Side-chain swaps in a minibinder against macrocin O-methyltransferase

The target was bacterial macrocin O-methyltransferase.

Target sequence: MMKLNIFLNQYWALMKKIISKIFRKLGYEIKRIKNNTDIVFHNDYNHKIGYEFESEANEAIKIVRKNTMLPYTNLVTLYEQVLYCEKNKIEGDFVECGVWKGGAVGLMALANLKHGSNRRLLHRFDAFEEIHAPNEKIDGETAINEIKQILGKNALTKGELKPLKGIYDRFGGPSDINDCKDLIEKKINFPTELIKYHKGWFQETVPEKSKNINKIAILRLDGDWYESTKVCIENLYDKVVPGGFIIFDDYGLYEGCKKAVDEFFDSRGESYYLHYSSWACRYIKK

Starting binder sequence: DDDDDDLFDDDDLDEIDIKDVPDENGNPVLLITFRVVGGKLIPVKFPGPKPKVNLKDYELNKIEIVPFRGMDYVLISLKKKEK

Predicted complex (target, then binder):
């Protein structure tokens, strides 16, 4: 309750500004009732986090922003990871499991176009539909509660390989291969022969299509659930070259993702330091 | 100070999209959605045809903050004014 009240207060000032701005565009004016405004949500300090390619990264992020749900910190980190790979001649393809509208791979493509000695194959694994059902026995309370909050108490929760129809309806719609093509092929103009779309559930596509992937420089895992994460990491992790990156986008968010990653490393007797990218996202440099 | 730079970029205001959704009684309600990113509101674009409505016929129904896949969304619904 205390945590929720702080959260609501943080967003309340933001909501008031949204209402006022929308109604002004509709031709109305809303007078704010004076209240206690001791809580400040905005940071008025101006910190200059200067790094060599900051302006360039910000321009690239503007290009892909509407095609990704990733926070700014994840996008900056990803851009820097590509710059590292190009500077150090790290071999391999860029692989993303869970793409939505292609913003993350688009960002990697922009960095490769500007800094890469060579173009790279871009592998894009996605059903290009709504995400499939989580499994209530494995995927934990966060996934199950979220699905039921959005779709109702009768939502599919047994791991069915069926799209959760409607789950994205209020949040911009599902993964869309045409939005990906519009961004990467048309707006970014990356060579189309180097862009591979692997449409389907990871369980059906990754084991077979990974046989044609020899080396990976950057692997992004954004499949949310336990089984999705497990199948991707088991088939793709060992193809990531020394000096390459593996990004676990949902590690800090969904218990099933965390479980799959932890079990994978435990079964190999390995302990890696998972670098913090944001509250949910972790990565490893191999 | 009522500085909108903390909420919207000017270009983003022209990108506000509207989705026609039914409420629990089947009545049409208009939805506007924003993704909260770094203290800014990014308008969410919806697939499909845009509703043919006059927004002056509508009034605020509710505002919700809904978490989805680790991001917060602001959902603003509008209902038709009673005559």
């Amino acid at each position: 309750m205390m945590k929720l009240n702080i959260f609501l207060n943080q967003y309340w000032a933001l909501m008031k500004k949204i209402i006022s701005k929308i109604f002004r565009k509709l031709g109305y004016e809303i007078k704010r009732i004076k209240n206690n405004t001791d809580i400040v949500f905005h940071n008025d300090y101006n910190h200059k986090i200067g790094y060599e390619f900051e302006s360039e990264a910000n321009e690239a992020i503007k290009i892909v922003r509407k095609n990704t749900m990733l926070p700014y910190t994840n996008l900056v980190t990803l851009y820097e990871q590509v710059l590292y790979c190009e500077k150090n001649k790290i071999e391999g393809d860029f692989v993303e499991c869970g793409v939505w509208k292609g913003g993350a791979v688009g960002l990697m493509a922009l960095a490769n176009l500007k800094h890469g000695s060579n173009r790279r194959l871009l592998h894009r694994f996605d059903a290009f539909e709504e995400i499939h059902a989580p499994n209530e026995k494995i995927d934990g309370e966060t996934a199950i509660n979220e699905i039921k909050q959005i779709l109702g108490k009768n939502a599919l929760t047994k791991g069915e390989l069926k799209p959760l129809k409607g789950i994205y309806d209020r949040f911009g719609g599902p993964s869309d291969i045409n939005d990906c093509k519009d961004l990467i092929e048309k707006k970014i103009n990356f060579p189309t022969e180097l862009i591979k779309y692997h449409k389907g559930w990871f369980q059906e596509t990754v084991p077979e299509k990974s046989k044609n992937i020899n080396k990976i420089a950057i692997l992004r895992l954004d499949g949310d659930w336990y089984e999705s994460t497990k199948v991707c990491i088991e088939n793709l992790y060992d193809k990531v070259v020394p000096g390459g990156f593996i990004i676990f986008d949902d590690y800090g968010l969904y218990e099933g993702c965390k479980k799959a990653v932890d079990e994978f490393f435990d079964s190999r007797g390995e302990s890696y330091y998972l670098h913090y990218s944001s509250w949910a996202c972790r990565y490893i440099k191999k | 100070d009522d500085d909108d730079d903390d909420l919207f970029d000017d270009d983003d205001l022209d990108e506000i999209d509207i989705k026609d959704v039914p409420d629990e009684n089947g009545n049409p309600v208009l939805l506007i959605t924003f993704r909260v990113v770094g203290g800014k509101l990014i308008p969410v674009k919806f697939p499909g045809p845009k509703p043919k409505v006059n927004l002056k016929d509508y009034e605020l129904n509710k505002i919700e903050i809904v978490p989805f896949r680790g991001m917060d969304y602001v959902l603003i619904s509008l209902k038709k004014k009673e005559k």

All structures described here, and every gain, loss or lack of change, were computed rather than measured.

The first mutant, L7E, left predicted binding about the same. Binder L7, in the first helix, had no stable partner, and the glutamate only grazed target K17, forming no salt bridge. The binder shifted, bringing its F8 against target K17 and I18 and its F34 against target I18, without net benefit. The starting sequence remained the working design.

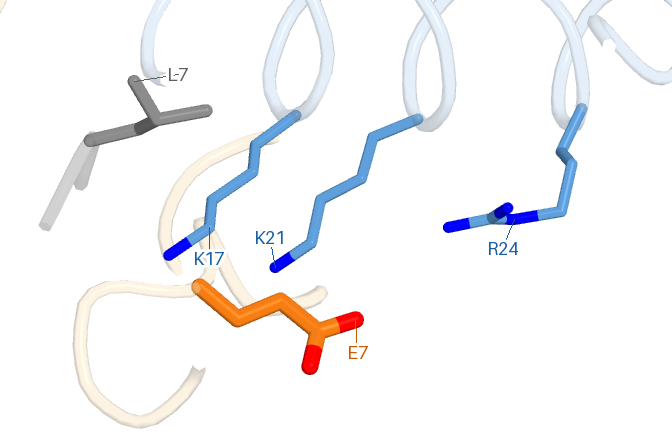
L7E near target K17, K21 and R24, with the old binder laid onto the new pose, the old side chain gray, the new one orange and target residues blue. Only one of the repeated predictions is pictured each time, with dashes for its possible hydrogen bonds; the discussion ignores those that don't recur across predictions.

E15D/Y73I was predicted to weaken binding greatly and was discarded. Binder E15 had formed a salt bridge from a loop to target K66, while Y73 on the binder's fifth strand lay against target F171. Aspartate keeps the charge but shortens the reach, and isoleucine gives up the aromatic ring. Either could have mattered, but the swaps came together and the mutant could not be placed reliably on the target.

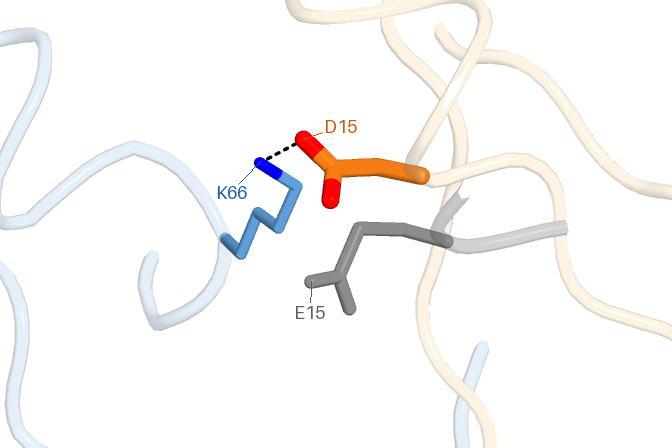
E15D shown with target K66.

With K45F, computed binding hardly moved. The binder's loop lysine had only brushed target K101 and G172, whereas phenylalanine rested against target K66. In the shifted pose, binder R69 gained a salt bridge to target D250 and binder M71 met target P71. These added contacts brought no advantage, and the swap was not kept.

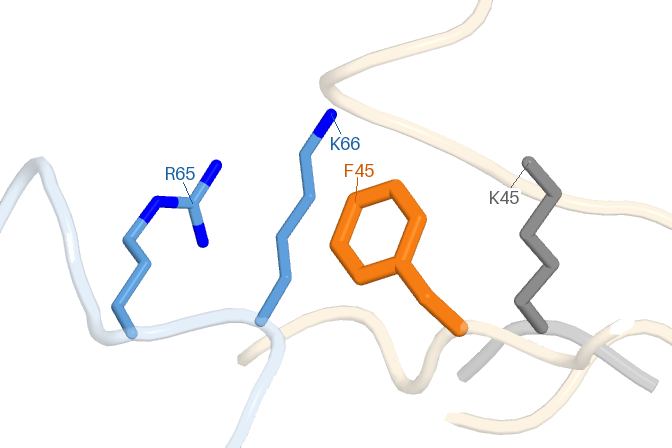
K45F beside target R65 and K66.

D72P also ranked level with the working design and was set aside. Neither residue at this fifth-strand position held a lasting target contact. Binder D12 and R69 gained salt bridges to target R65 and D250, respectively, while binder F68 lost touch with target I167, changes that may have offset each other.

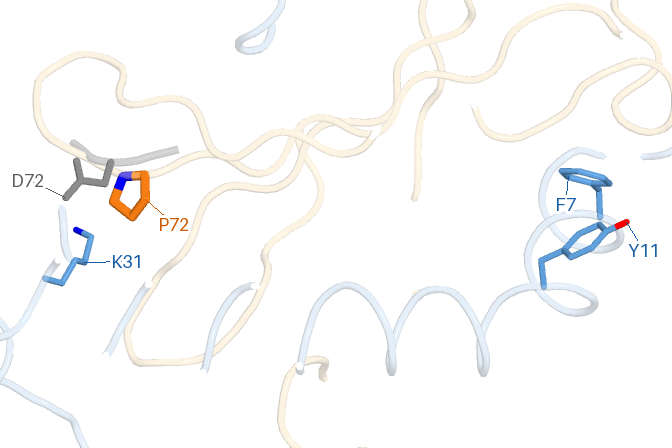
D72P with target F7, Y11 and K31.

Computed binding fell sharply for F68E/D72P, which was rejected. Binder F68, on the fourth strand, had nestled among target I150, I167, Y168 and F171, and the mutant had no dependable bound arrangement. Since D72P alone was neutral, F68E was the likely cause: a carboxylate is costly to bury among aliphatic and aromatic side chains.

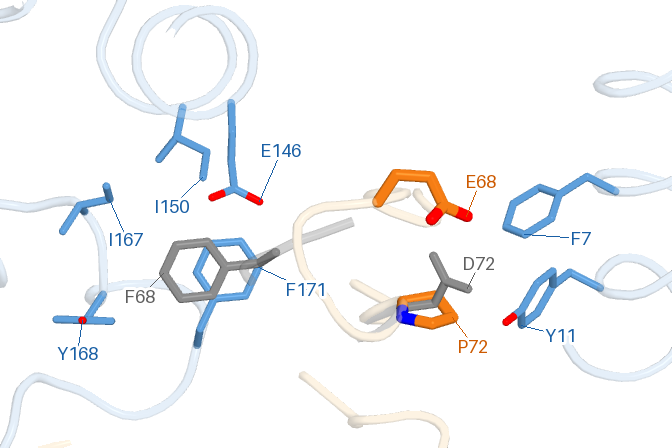
F68E/D72P laid onto the earlier pose, with target F7, Y11, E146, I150, I167, Y168 and F171.

G70V made little predicted difference. The binder's loop glycine had skimmed target E146, L253 and W279, and valine made fuller contact with the tryptophan. Binder F68 also reached target E146, and binder M71 reached target P71. There appeared to be room for a small hydrophobic side chain but no reward for it, so glycine stayed.

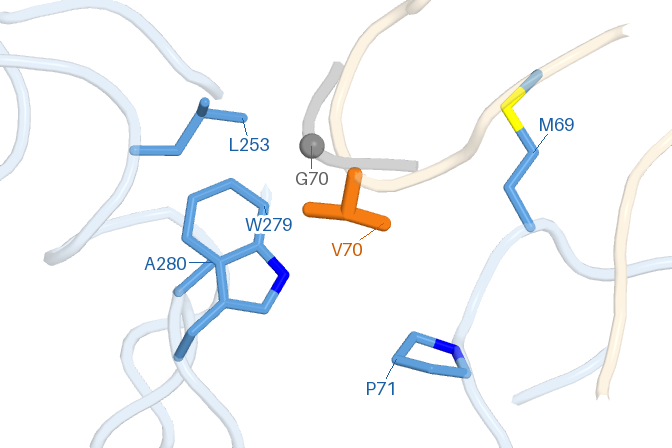
G70V among target M69, P71, L253, W279 and A280.

F34L/F68M was predicted to impair binding and was dropped. Binder position 34, on the second strand, had no persistent partner before or after. The new M68 touched the same target I150, I167, Y168 and F171 as the phenylalanine had, and a shift in pose even gave binder R69 salt bridges to target D249 and D250. A flexible methionine may fill this patch less well than a rigid ring, although an effect of F34L could not be excluded.

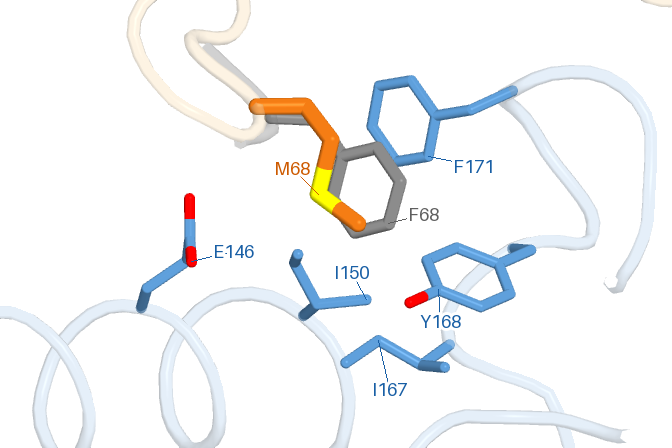
F68M with target E146, I150, I167, Y168 and F171.

V21Y brought a predicted gain and became the working design. Valine on the binder's first strand had made no regular contact, but the longer tyrosine lay against target R170, already a partner of binder L31, F46 and L75. An aromatic ring offers a broad surface to an arginine side chain, which plausibly helped. Elsewhere, binder R35 gained a hydrogen bond to the backbone of target T68, and binder I42 and M71 met target K66 and P71, respectively.

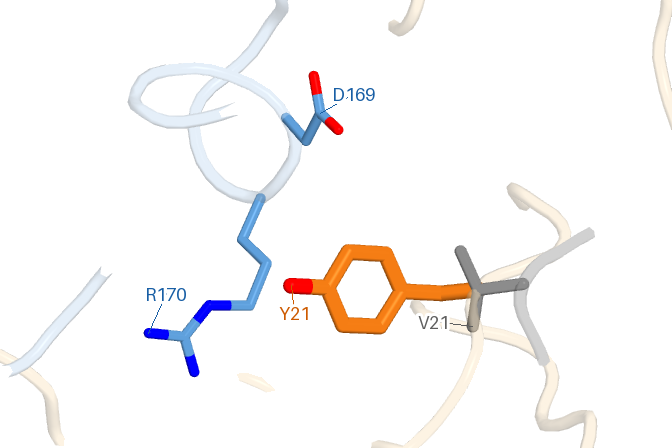
V21Y beside target D169 and R170.

Added to that design, I42D/V74K was predicted to strengthen binding, and both swaps were carried forward. Binder I42, on the third strand, had leaned on target R65 and K66. Aspartate stayed against the arginine and formed a salt bridge with it, a natural match for this basic patch. On the fifth strand, binder V74 had touched target I18, whereas lysine touched target F23. The pose moved, and binder I32, L41 and L55 met target M15, F23 and Y11, respectively. The charge pair was an attractive explanation, but neither swap was tested alone.

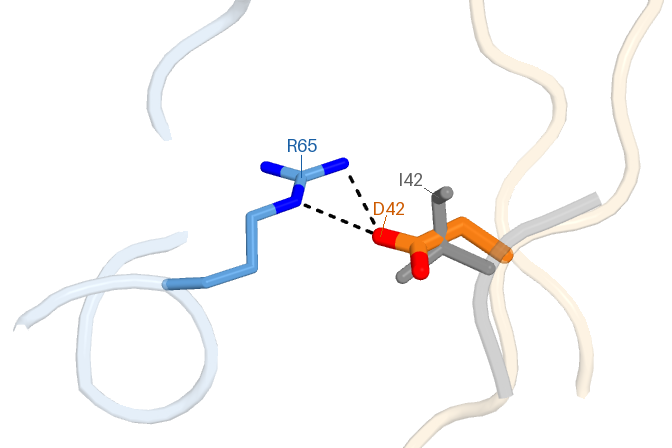
I42D and target R65, with the old binder laid onto the new pose.

K40F ranked about the same and was not retained. Neither side chain at this third-strand position engaged the target consistently. As the binder shifted, its L41, L55 and I63 lost contact with target F23, M15 and L26, respectively, suggesting that these particular hydrophobic contacts were dispensable.

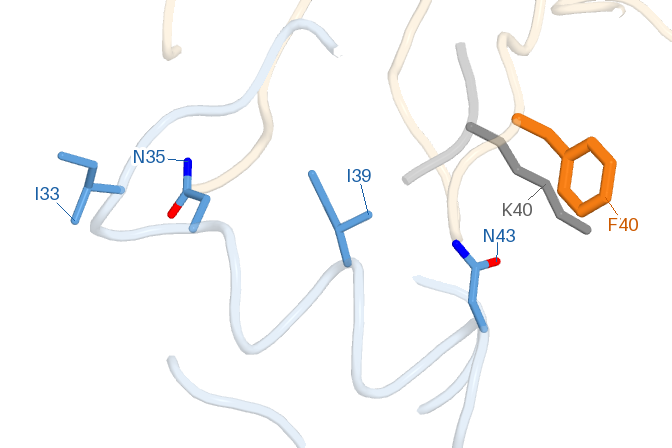
K40F with target I33, N35, I39 and N43.

A large predicted loss followed L78V, so leucine was kept. On the binder's fifth strand, L78 had only lightly touched target I18 and I22, while valine sat against target L26 in an altered pose. Binder E15 exchanged its salt bridge with target K66 for contact with target I18, binder I16 moved from target W12 to I18, and binder I32 left target M15. A new salt bridge from binder D12 to target K21 did not compensate. The local contacts did not explain so large an effect, which may instead have reflected the wider rearrangement.

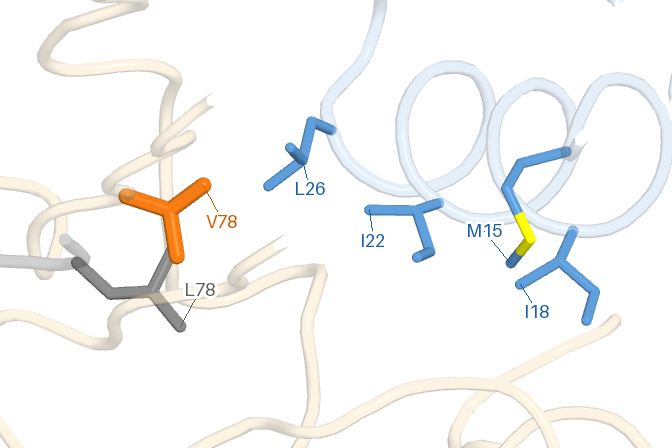
L78V with target M15, I18, I22 and L26.

Computed binding went up with V37D, which joined the working design. Valine on the binder's second strand had lacked a stable partner. Aspartate formed a salt bridge with target R65, rested against target P71 and hydrogen-bonded to the backbone of target Y72. A short carboxylate seemed well suited to a site offering both a positive charge and a backbone donor. The accompanying shift cost binder I16, I32 and L55 their contacts with target W12, M15 and Y11, apparently an affordable price.

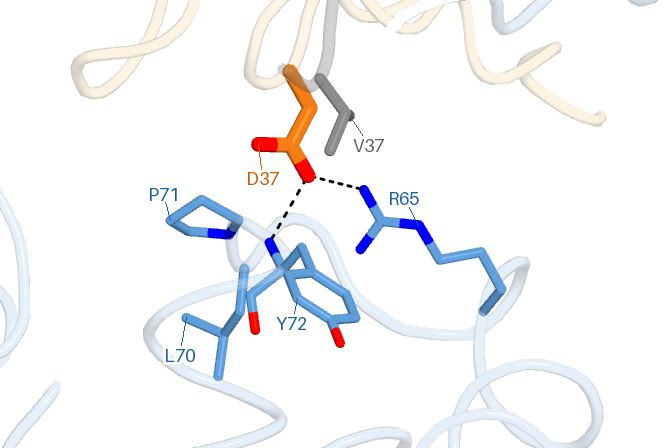
V37D with target R65, L70, P71 and Y72, the old binder laid onto the new pose.

R69K was predicted to be roughly neutral and was not adopted. The binder's loop arginine had formed salt bridges with target D222 and D224. Lysine kept the D224 bridge and the backbone hydrogen bond to target E146, and added contact with target M69 and Y168. In the shifted pose, binder D37 lost its bridge to target R65, but binder R35 escaped that arginine's like charge and hydrogen-bonded to the backbone of target T68. These changes may have balanced out.

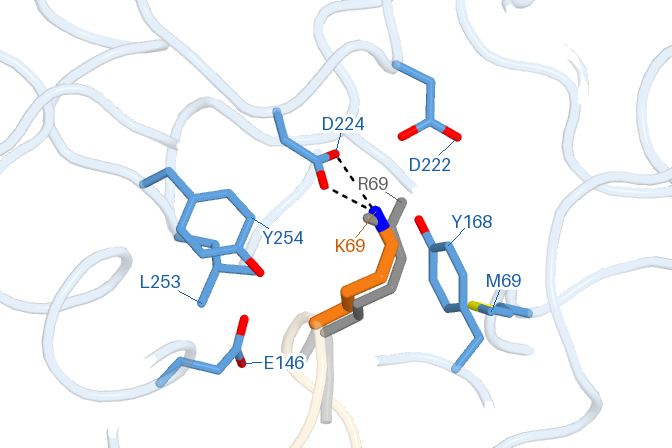
R69K among target M69, E146, Y168, D222, D224, L253 and Y254.

Y58F left computed binding essentially unchanged. Neither ring on the binder's fourth strand made sustained contact with the target, so the hydroxyl had no evident interface role. Although the pose moved, the working design stayed as it was.

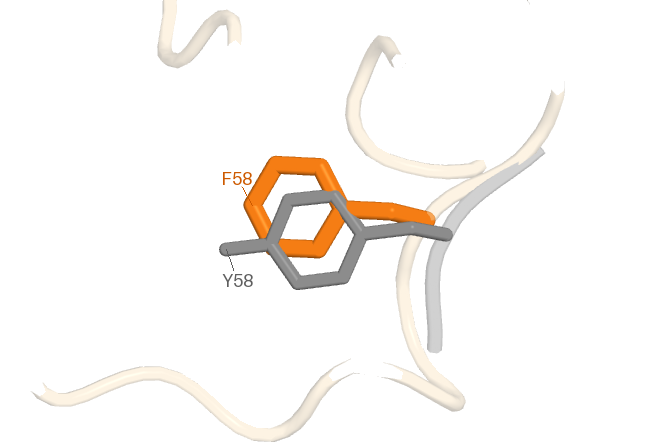
Y58F with the old binder laid onto the new pose and no target residue near enough to draw.

K45S ranked neither better nor worse and was left out. The binder's loop lysine now lay against target K66, whereas serine only grazed target K66, K101 and G172. With a shift in pose, binder F8 met target I19 and F23, and binder D10 paired with target K16. Together with K45F, this suggested that position 45 tolerated very different side chains.

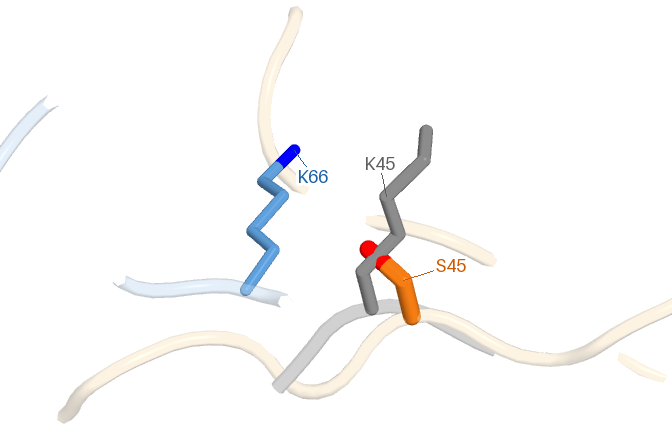
K45S beside target K66.

The best design overall carried V21Y/V37D/I42D/V74K. It ranked far better than the start, and its interface was predicted with confidence.

Final binder sequence: DDDDDDLFDDDDLDEIDIKDYPDENGNPVLLITFRVDGGKLDPVKFPGPKPKVNLKDYELNKIEIVPFRGMDYKLISLKKKEK

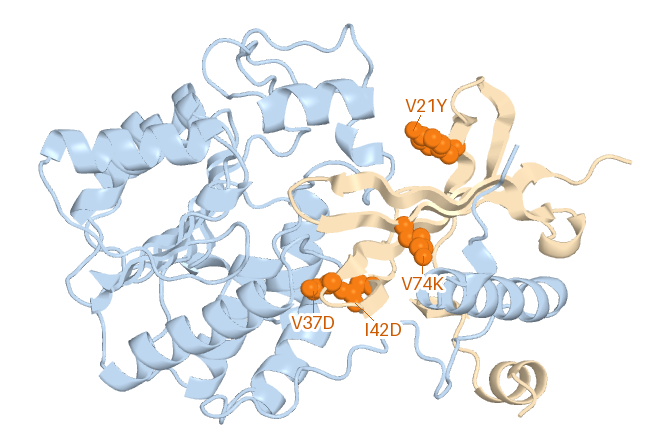
The final complex, with the target pale blue, the binder pale orange and the side chains that differ from the start as orange spheres.

Taken together, the predictions favored a binder that surrounded target R170 and F171 with aromatic and aliphatic side chains: binder Y21, L31, F46 and L75 against the arginine, and V44, V66, F68 and Y73 against the phenylalanine. Binder T33 and E64 further held target R170 through a hydrogen bond to its backbone and a salt bridge. Of the residues tried at binder position 68, phenylalanine appeared best for the patch around target I150, I167 and Y168.

Around this core, the predictions favored complementary charges: acidic binder residues at 37 and 42 facing target R65, glutamate at 15 facing target K66, and arginine or lysine at 69 facing target D224. They argued against an acid at binder position 68, shortening L78 to valine, and the pairs E15D/Y73I and F34L/F68M. The swaps tried at binder positions 7, 40, 45, 58, 70 and 72 made little predicted difference on their own, even when they added contacts.